# Shaping a minibinder against a DUF4258 domain-containing protein

The surface covered by the binder had two parts: a helical stretch rich in arginine and, beside it, strands bearing both nonpolar and polar side chains. It belonged to a DUF4258 domain-containing protein from Micromonosporaceae.

Target sequence: MPLVRIHLDTDRTTARRVLQLHREGRIHHESREAARDQALRQGRTPAGDPVFVGITNGRRDVQLLYDVEVYTDATR

Starting minibinder, 93 residues: LLKIKVEQKGDKLDVKIDSPDVKAEFIEKEGDIYEYILFIKNKNGEDDVYWLDFDPKKKLAKVYRNVGEELILPKDPKDPAVEHILEIIKALQ

Predicted structure:
Amino acid sequence: MPLVRIHLDTDRTTARRVLQLHREGRIHHESREAARDQALRQGRTPAGDPVFVGITNGRRDVQLLYDVEVYTDATR
Amino acid sequence: LLKIKVEQKGDKLDVKIDSPDVKAEFIEKEGDIYEYILFIKNKNGEDDVYWLDFDPKKKLAKVYRNVGEELILPKDPKDPAVEHILEIIKALQ
Repeated sequence: MPLVRIHLDTDRTTARRVLQLHREGRIHHESREAARDQALRQGRTPAGDPVFVGITNGRRDVQLLYDVEVYTDATR
Repeated sequence: LLKIKVEQKGDKLDVKIDSPDVKAEFIEKEGDIYEYILFIKNKNGEDDVYWLDFDPKKKLAKVYRNVGEELILPKDPKDPAVEHILEIIKALQ
């Protein structure tokens, strides 16, 4: 099942909160659901929960990175 | 060697680095701890991300990989990224 990497624009304070929760084995639900919604907006159907995989540099501040498994498109 | 300036403005402790490959962004002061996100270019030209918590009273720093365990800093780093991190910590101390 293919993975799609979702980039969510955010600020450094939120990104640190997400990372802090992740280190405690906890989920930042608002961001995970935003990643799911973004996958849907890209025309992909999530097959499971998005998984937080890191933070990267963004144009305005930073981006959260989520990997989400998606269904493959059905051939006719 | 990195040229590093540390500048305190109230509760903000800025770290300015004269390099296109290394950036330290101040996040916030939480209690006595100054928190930073570090961006360090790897050999592929991509940013590796680290998190740095600095306690100026104890002169101690803790560093974490982007989505990983605390990075144990060796005395003799062979990784350029770890060398840069140690230079930043030394400048803060």

All structures and outcomes here were computed from predicted complexes and their interfaces, not measured. Each variant was made from the best design so far, called the template, and compared with it.

## The strand facing the target's Asn57 and Ile55

The first mutation was Asp47 to Leu, in the binder's fifth strand, where the aspartate only grazed the target's Asn57. This variant was predicted to bind the target worse. It gave no reliable bound structure, but leucine cannot hydrogen-bond through its side chain and may have been a poor neighbor for an amide.

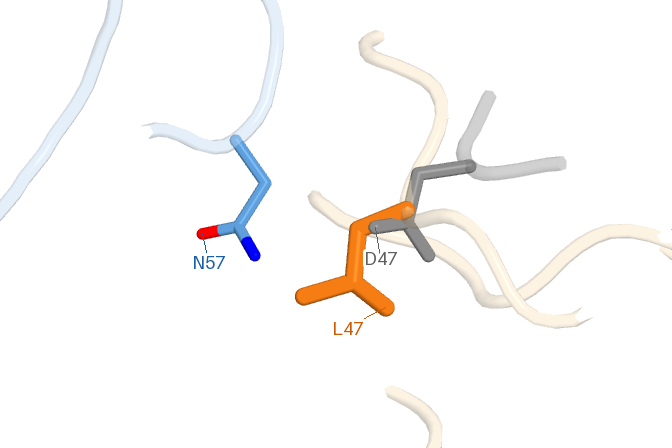
Asp47 to Leu beside the target's Asn57, with the old side chain gray, the new one orange and target residues blue. In every panel, a dashed line is a polar contact in that particular model; the text follows the consensus of the predictions, so the two can differ.

Further along that strand, Trp51 to Phe changed a ring that lay against the target's Arg16, Leu19 and Ile55. Computed affinity came out higher than the template's, and Phe51 was carried forward. The smaller ring kept all three partners and perhaps let the surfaces settle together differently. The binder's Phe39 reached target Val62, while its Asn66 and Gly68 gained backbone hydrogen bonds to target Ile55 and Arg23, respectively. Some loop packing on the target's Phe52, Val53 and Gly54 was lost.

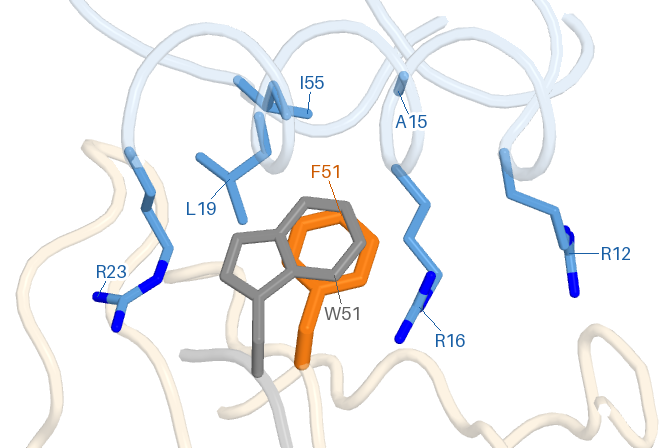
Trp51 to Phe among target residues including Arg16, Leu19 and Ile55.

## Around the target's Arg12 and Arg16

Phe26 to Leu and Ile27 to Val came together in the binder's third strand. The phenylalanine had brushed the target's Arg12, and the isoleucine had rested on both Arg12 and Arg16. On evaluation, this binder was predicted to bind far more weakly than the template. Its placement was uncertain. Smaller side chains may have left gaps, though neither mutation could be blamed alone.

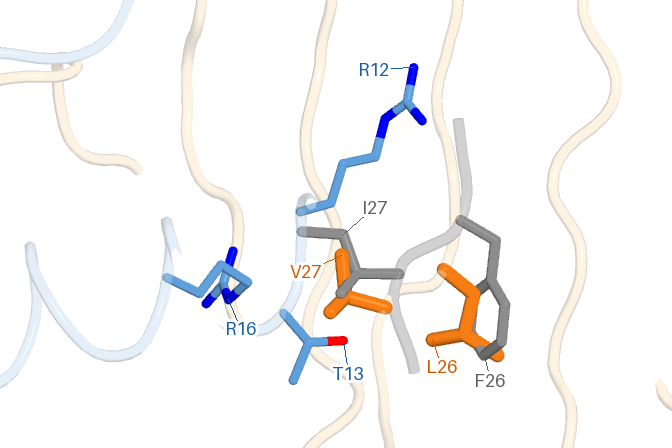
Phe26 to Leu and Ile27 to Val near the target's Arg12, Thr13 and Arg16.

Asp53 to Thr, in the fifth strand, replaced a salt-bridge partner of the target's Arg16. The resulting binder was expected to bind less avidly than the template. No dependable complex emerged, but a likely cost was the charge pairing, which neutral threonine cannot supply.

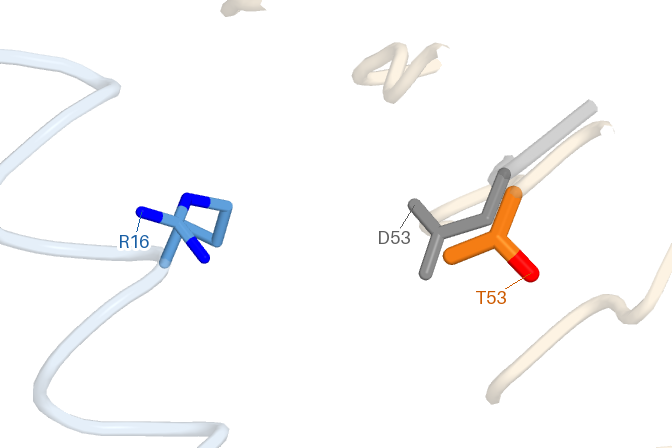
Asp53 to Thr beside the target's Arg16.

Asp53 to Pro altered the same partner of target Arg16. This mutation made predicted binding much worse, and the contacts again could not be established. Proline also lacks the charge and has no backbone amide hydrogen, so disruption of the sheet may explain the larger penalty.

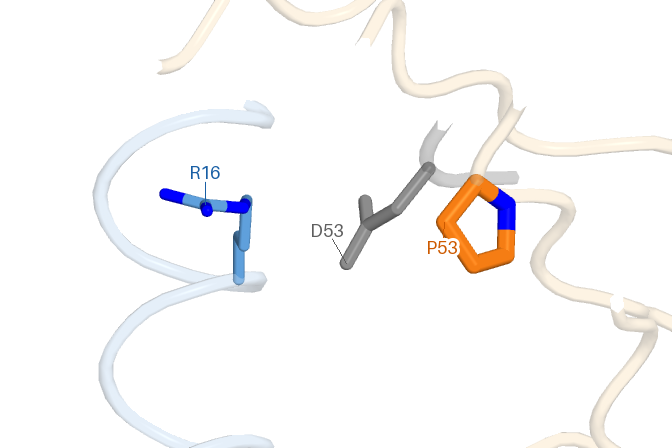
Asp53 to Pro beside the target's Arg16.

In the fourth strand, Glu35 to His exchanged another residue salt-bridged to the target's Arg16. The computed verdict was an improved binder, and His35 joined the template. Histidine both hydrogen-bonded to Arg16 and lay against it, a combination that plausibly suited arginine's flat, hydrogen-donating tip. The binder's Glu28 now formed a salt bridge with Arg16, its Phe26 backbone bonded to target Arg12, and its Asn66 regained target Gly54. In exchange, binder residues Phe39, Val49 and Phe51 lost their packing on target Val62, Thr56 and Arg16, respectively.

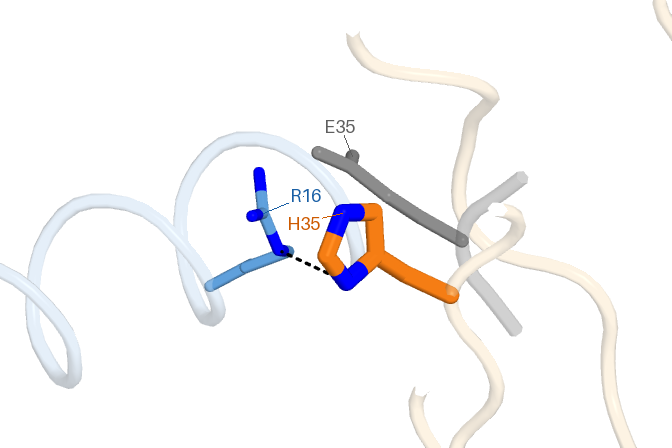
Glu35 to His next to the target's Arg16.

Glu28 to His made the same substitution in the third strand, where the glutamate leaned on the target's Arg16 and paired with its charge. The upshot was a prediction of far worse binding. His28 made a hydrogen bond to Arg16, apparently a poor replacement for both the salt bridge and the packing.

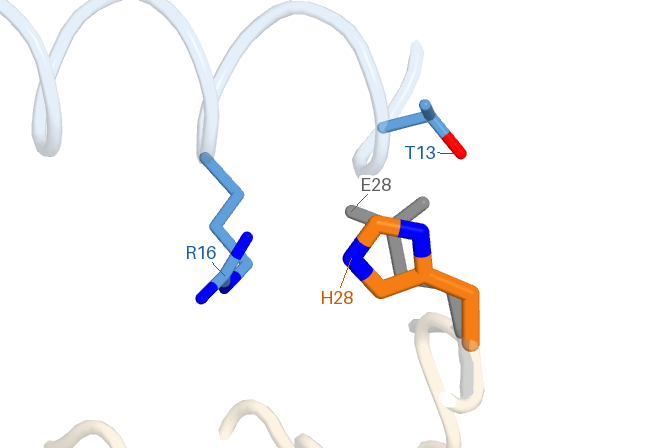
Glu28 to His with the target's Thr13 and Arg16.

His35 to Asp replaced the ring that touched and hydrogen-bonded to the target's Arg16. Modelled affinity fell far below the template's, and no trustworthy arrangement of the pair was found. Both acids had now trailed histidine here, suggesting that shape and reach mattered more than negative charge.

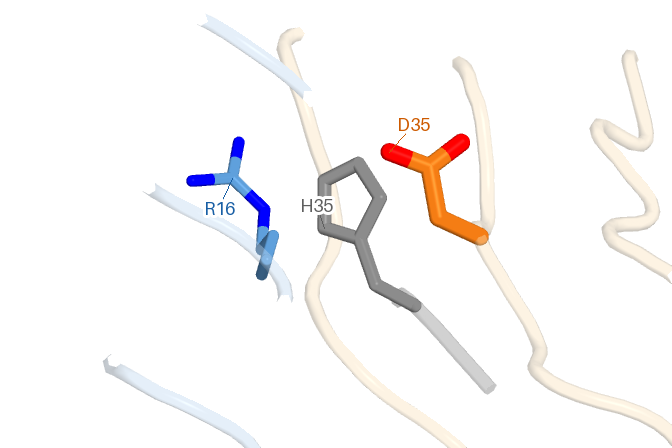
His35 to Asp next to the target's Arg16.

## Along the binder's third strand

Phe26 to Glu changed a residue whose backbone hydrogen-bonded to the target's Arg12. When evaluated, the variant was predicted to bind much more weakly than the template, with its position on the target unresolved. Since glutamate offers the same backbone atoms, the ring may have mattered by supporting the binder's own structure.

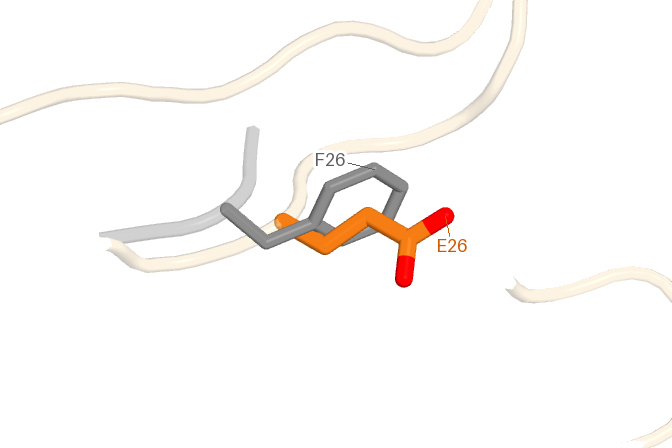
Phe26 to Glu, with no target residue near enough to be drawn.

Lys23 to Gln involved a residue in only glancing contact with the target's Asn57. This binder was expected to hold the target far less avidly than the template did. Glutamine touched Asn57 just as lightly, so the contacts did not explain the result.

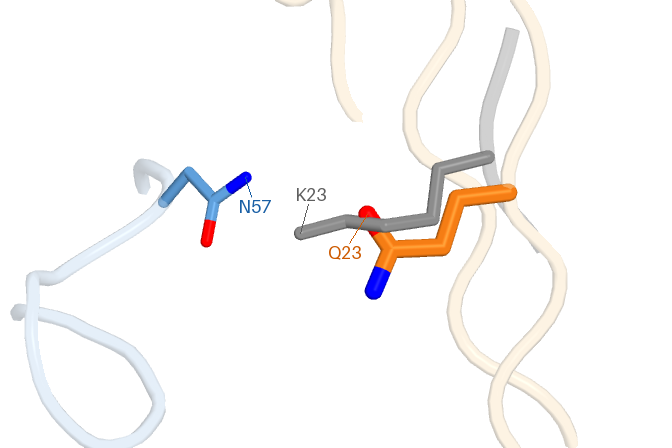
Lys23 to Gln near the target's Asn57.

Phe26 to Ser returned to the residue whose backbone bonded to target Arg12. The mutation left the design binding much worse in the prediction. Ser26 merely skimmed Arg12, the binder's Glu28 lost its salt bridge to target Arg16, and its Asn66 left target Gly54, although its Phe39, Val49 and Phe51 recovered their earlier packing. Like the other replacements here, this was consistent with phenylalanine holding the strand in position.

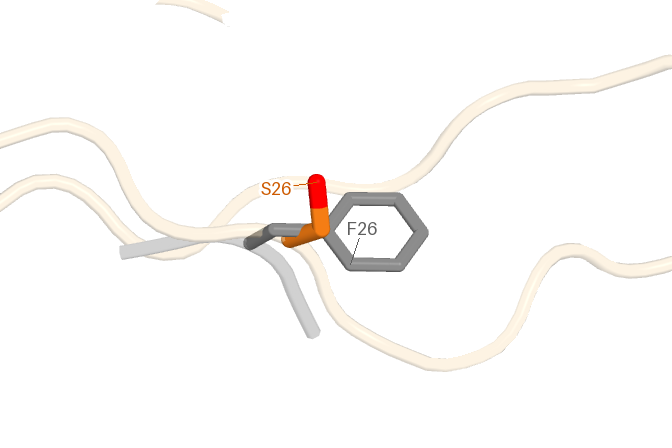
Phe26 to Ser, with no target residue within drawing range.

## The binder's loops and the target's Arg23

Leu1 to Gly was paired with Gly68 to Asp, both in loops. The leucine had no lasting contact with the target, and the glycine by now scarcely reached the target's Arg23. The predicted verdict was a better binder, and both mutations were kept. Gly1 likewise had no steady partner and Asp68 only brushed Arg23, while the binder's Val67 gained packing on target Gly54. An acid near an arginine might have added attraction, but neither mutation was tested alone.

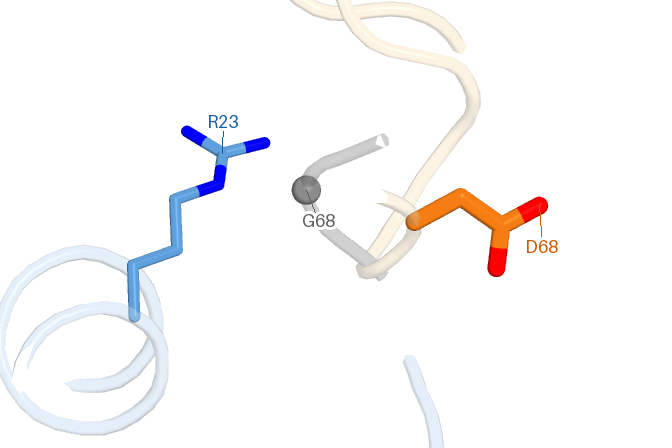
Gly68 to Asp near the target's Arg23.

## Across the target's helical face and adjoining strand

Glu30 to Asp, in the third strand, came with His35 to Trp. Both original residues engaged the target's Arg16, the glutamate by a salt bridge and the histidine by hydrogen bonding and packing. As it turned out, predicted binding was far worse. The complex could not be modelled with confidence. A shorter acid, a bulkier ring or both may have spoiled the fit around Arg16.

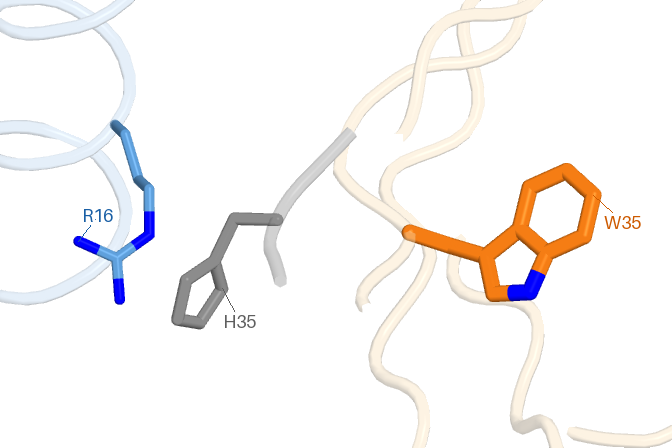
His35 to Trp by the target's Arg16, with the variant laid onto the template's pose.

Glu30 to Gln and Tyr64 to Asp changed that same salt-bridging glutamate and a sixth-strand ring resting on the target's Arg23. Relative to the template, computed affinity was much lower, and the new contacts were uncertain. The cause could have been the lost charge, the lost ring or both.

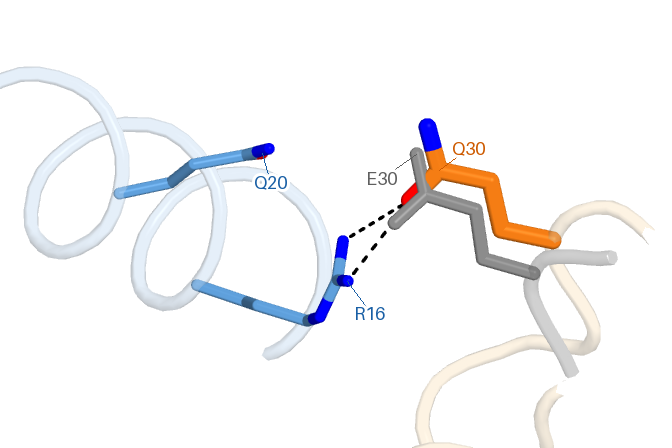
Glu30 to Gln with the target's Arg16 and Gln20.

Ile27 to Glu replaced the side chain nestled against the target's Arg12 and Arg16. Evaluation predicted far weaker binding than the template's and yielded no convincing bound structure. Arginine has a hydrocarbon stem as well as a charged tip, and this position probably needed nonpolar packing more than an opposite charge.

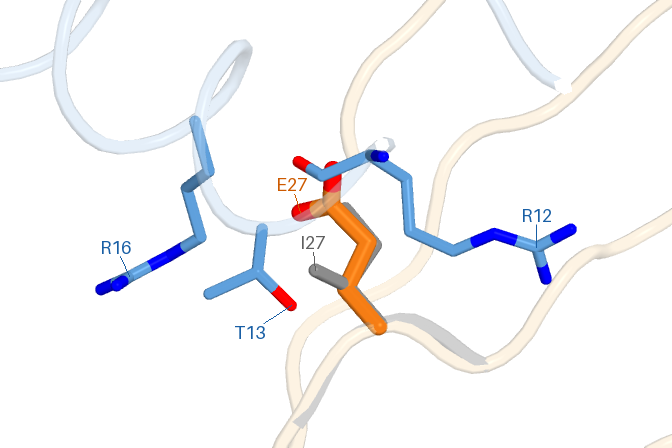
Ile27 to Glu, overlaid on the template's pose, with the target's Arg12, Thr13 and Arg16.

Tyr64 to Glu changed only the ring lying on the target's Arg23. This binder was expected to bind much less avidly than the template, and it could not be placed reliably. The broad aromatic face seemingly offered Arg23 something an acid could not, in keeping with the variant containing Asp64.

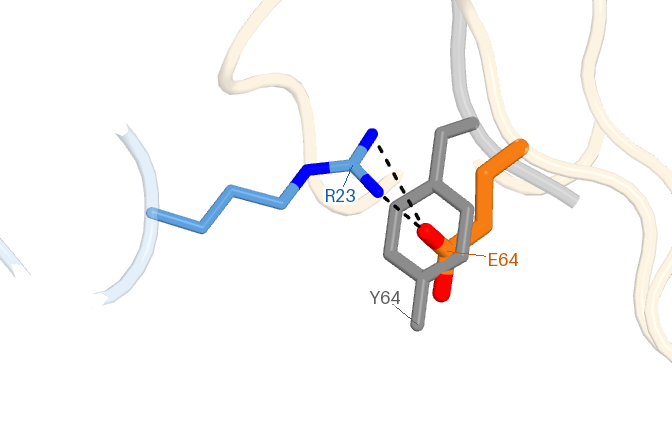
Tyr64 to Glu beside the target's Arg23.

Ile27 to Gln was combined with Asn66 to Phe. The isoleucine sat against target Arg12 and Arg16, while the loop asparagine hydrogen-bonded to the backbone of target Ile55 and, through its own backbone, to target Arg23. Together the mutations made modelled binding far worse, leaving no clear bound geometry. Glutamine may have weakened nonpolar packing, and phenylalanine's side chain cannot make asparagine's hydrogen bond, but their effects were not separated.

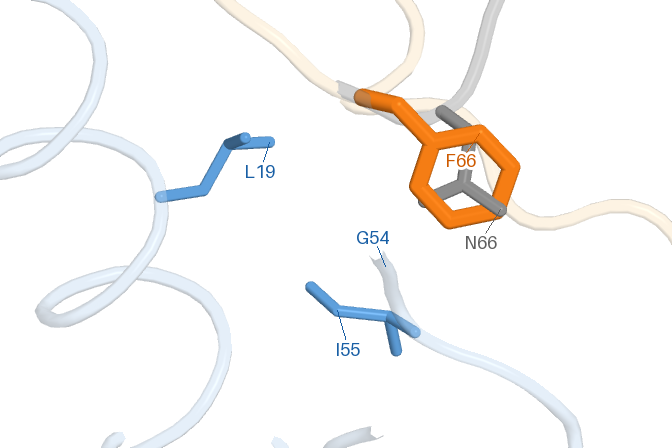
Asn66 to Phe among the target's Leu19, Gly54 and Ile55.

## The interface as a whole

The best design carried Leu1 to Gly, Glu35 to His, Trp51 to Phe and Gly68 to Asp, and was predicted to bind far better than the starting design.

Final sequence: GLKIKVEQKGDKLDVKIDSPDVKAEFIEKEGDIYHYILFIKNKNGEDDVYFLDFDPKKKLAKVYRNVDEELILPKDPKDPAVEHILEIIKALQ

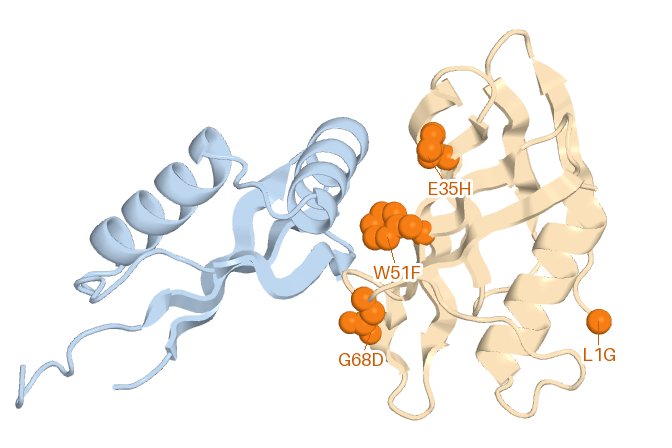
The final complex, with the target pale blue, the binder pale orange and side chains that differ from the start as orange spheres.

The predictions favored a mixture of charge and packing around the target's arginines. Target Arg16 was met by the binder's acidic Glu28 and Glu30, the hydrogen-bonding ring of His35 and nonpolar Ile27. Target Arg12 was held by the binder's Glu25, Ile27 and the backbone of Phe26, and target Arg23 by aromatic Tyr64 and the backbone of Asn66.

Toward the target's strands, they favored Phe over Trp at binder position 51, against target Leu19 and Ile55. The binder's Asn66 and Asp47 supplied hydrogen bonds to target Ile55 and Asn57, respectively, while its Phe39, Val49 and Val67, never varied, supplied packing.

The predictions also favored keeping the binder's Lys23, Phe26 and Asp53, although their side chains made little or no contact in the final complex. They disfavored proline at strand position 53, leucine at 47 and histidine at 28. Above all, a nearby arginine was not reason enough for an acid: at binder positions 27, 35 and 64, predicted binding was better with a nonpolar side chain or a ring lying against it.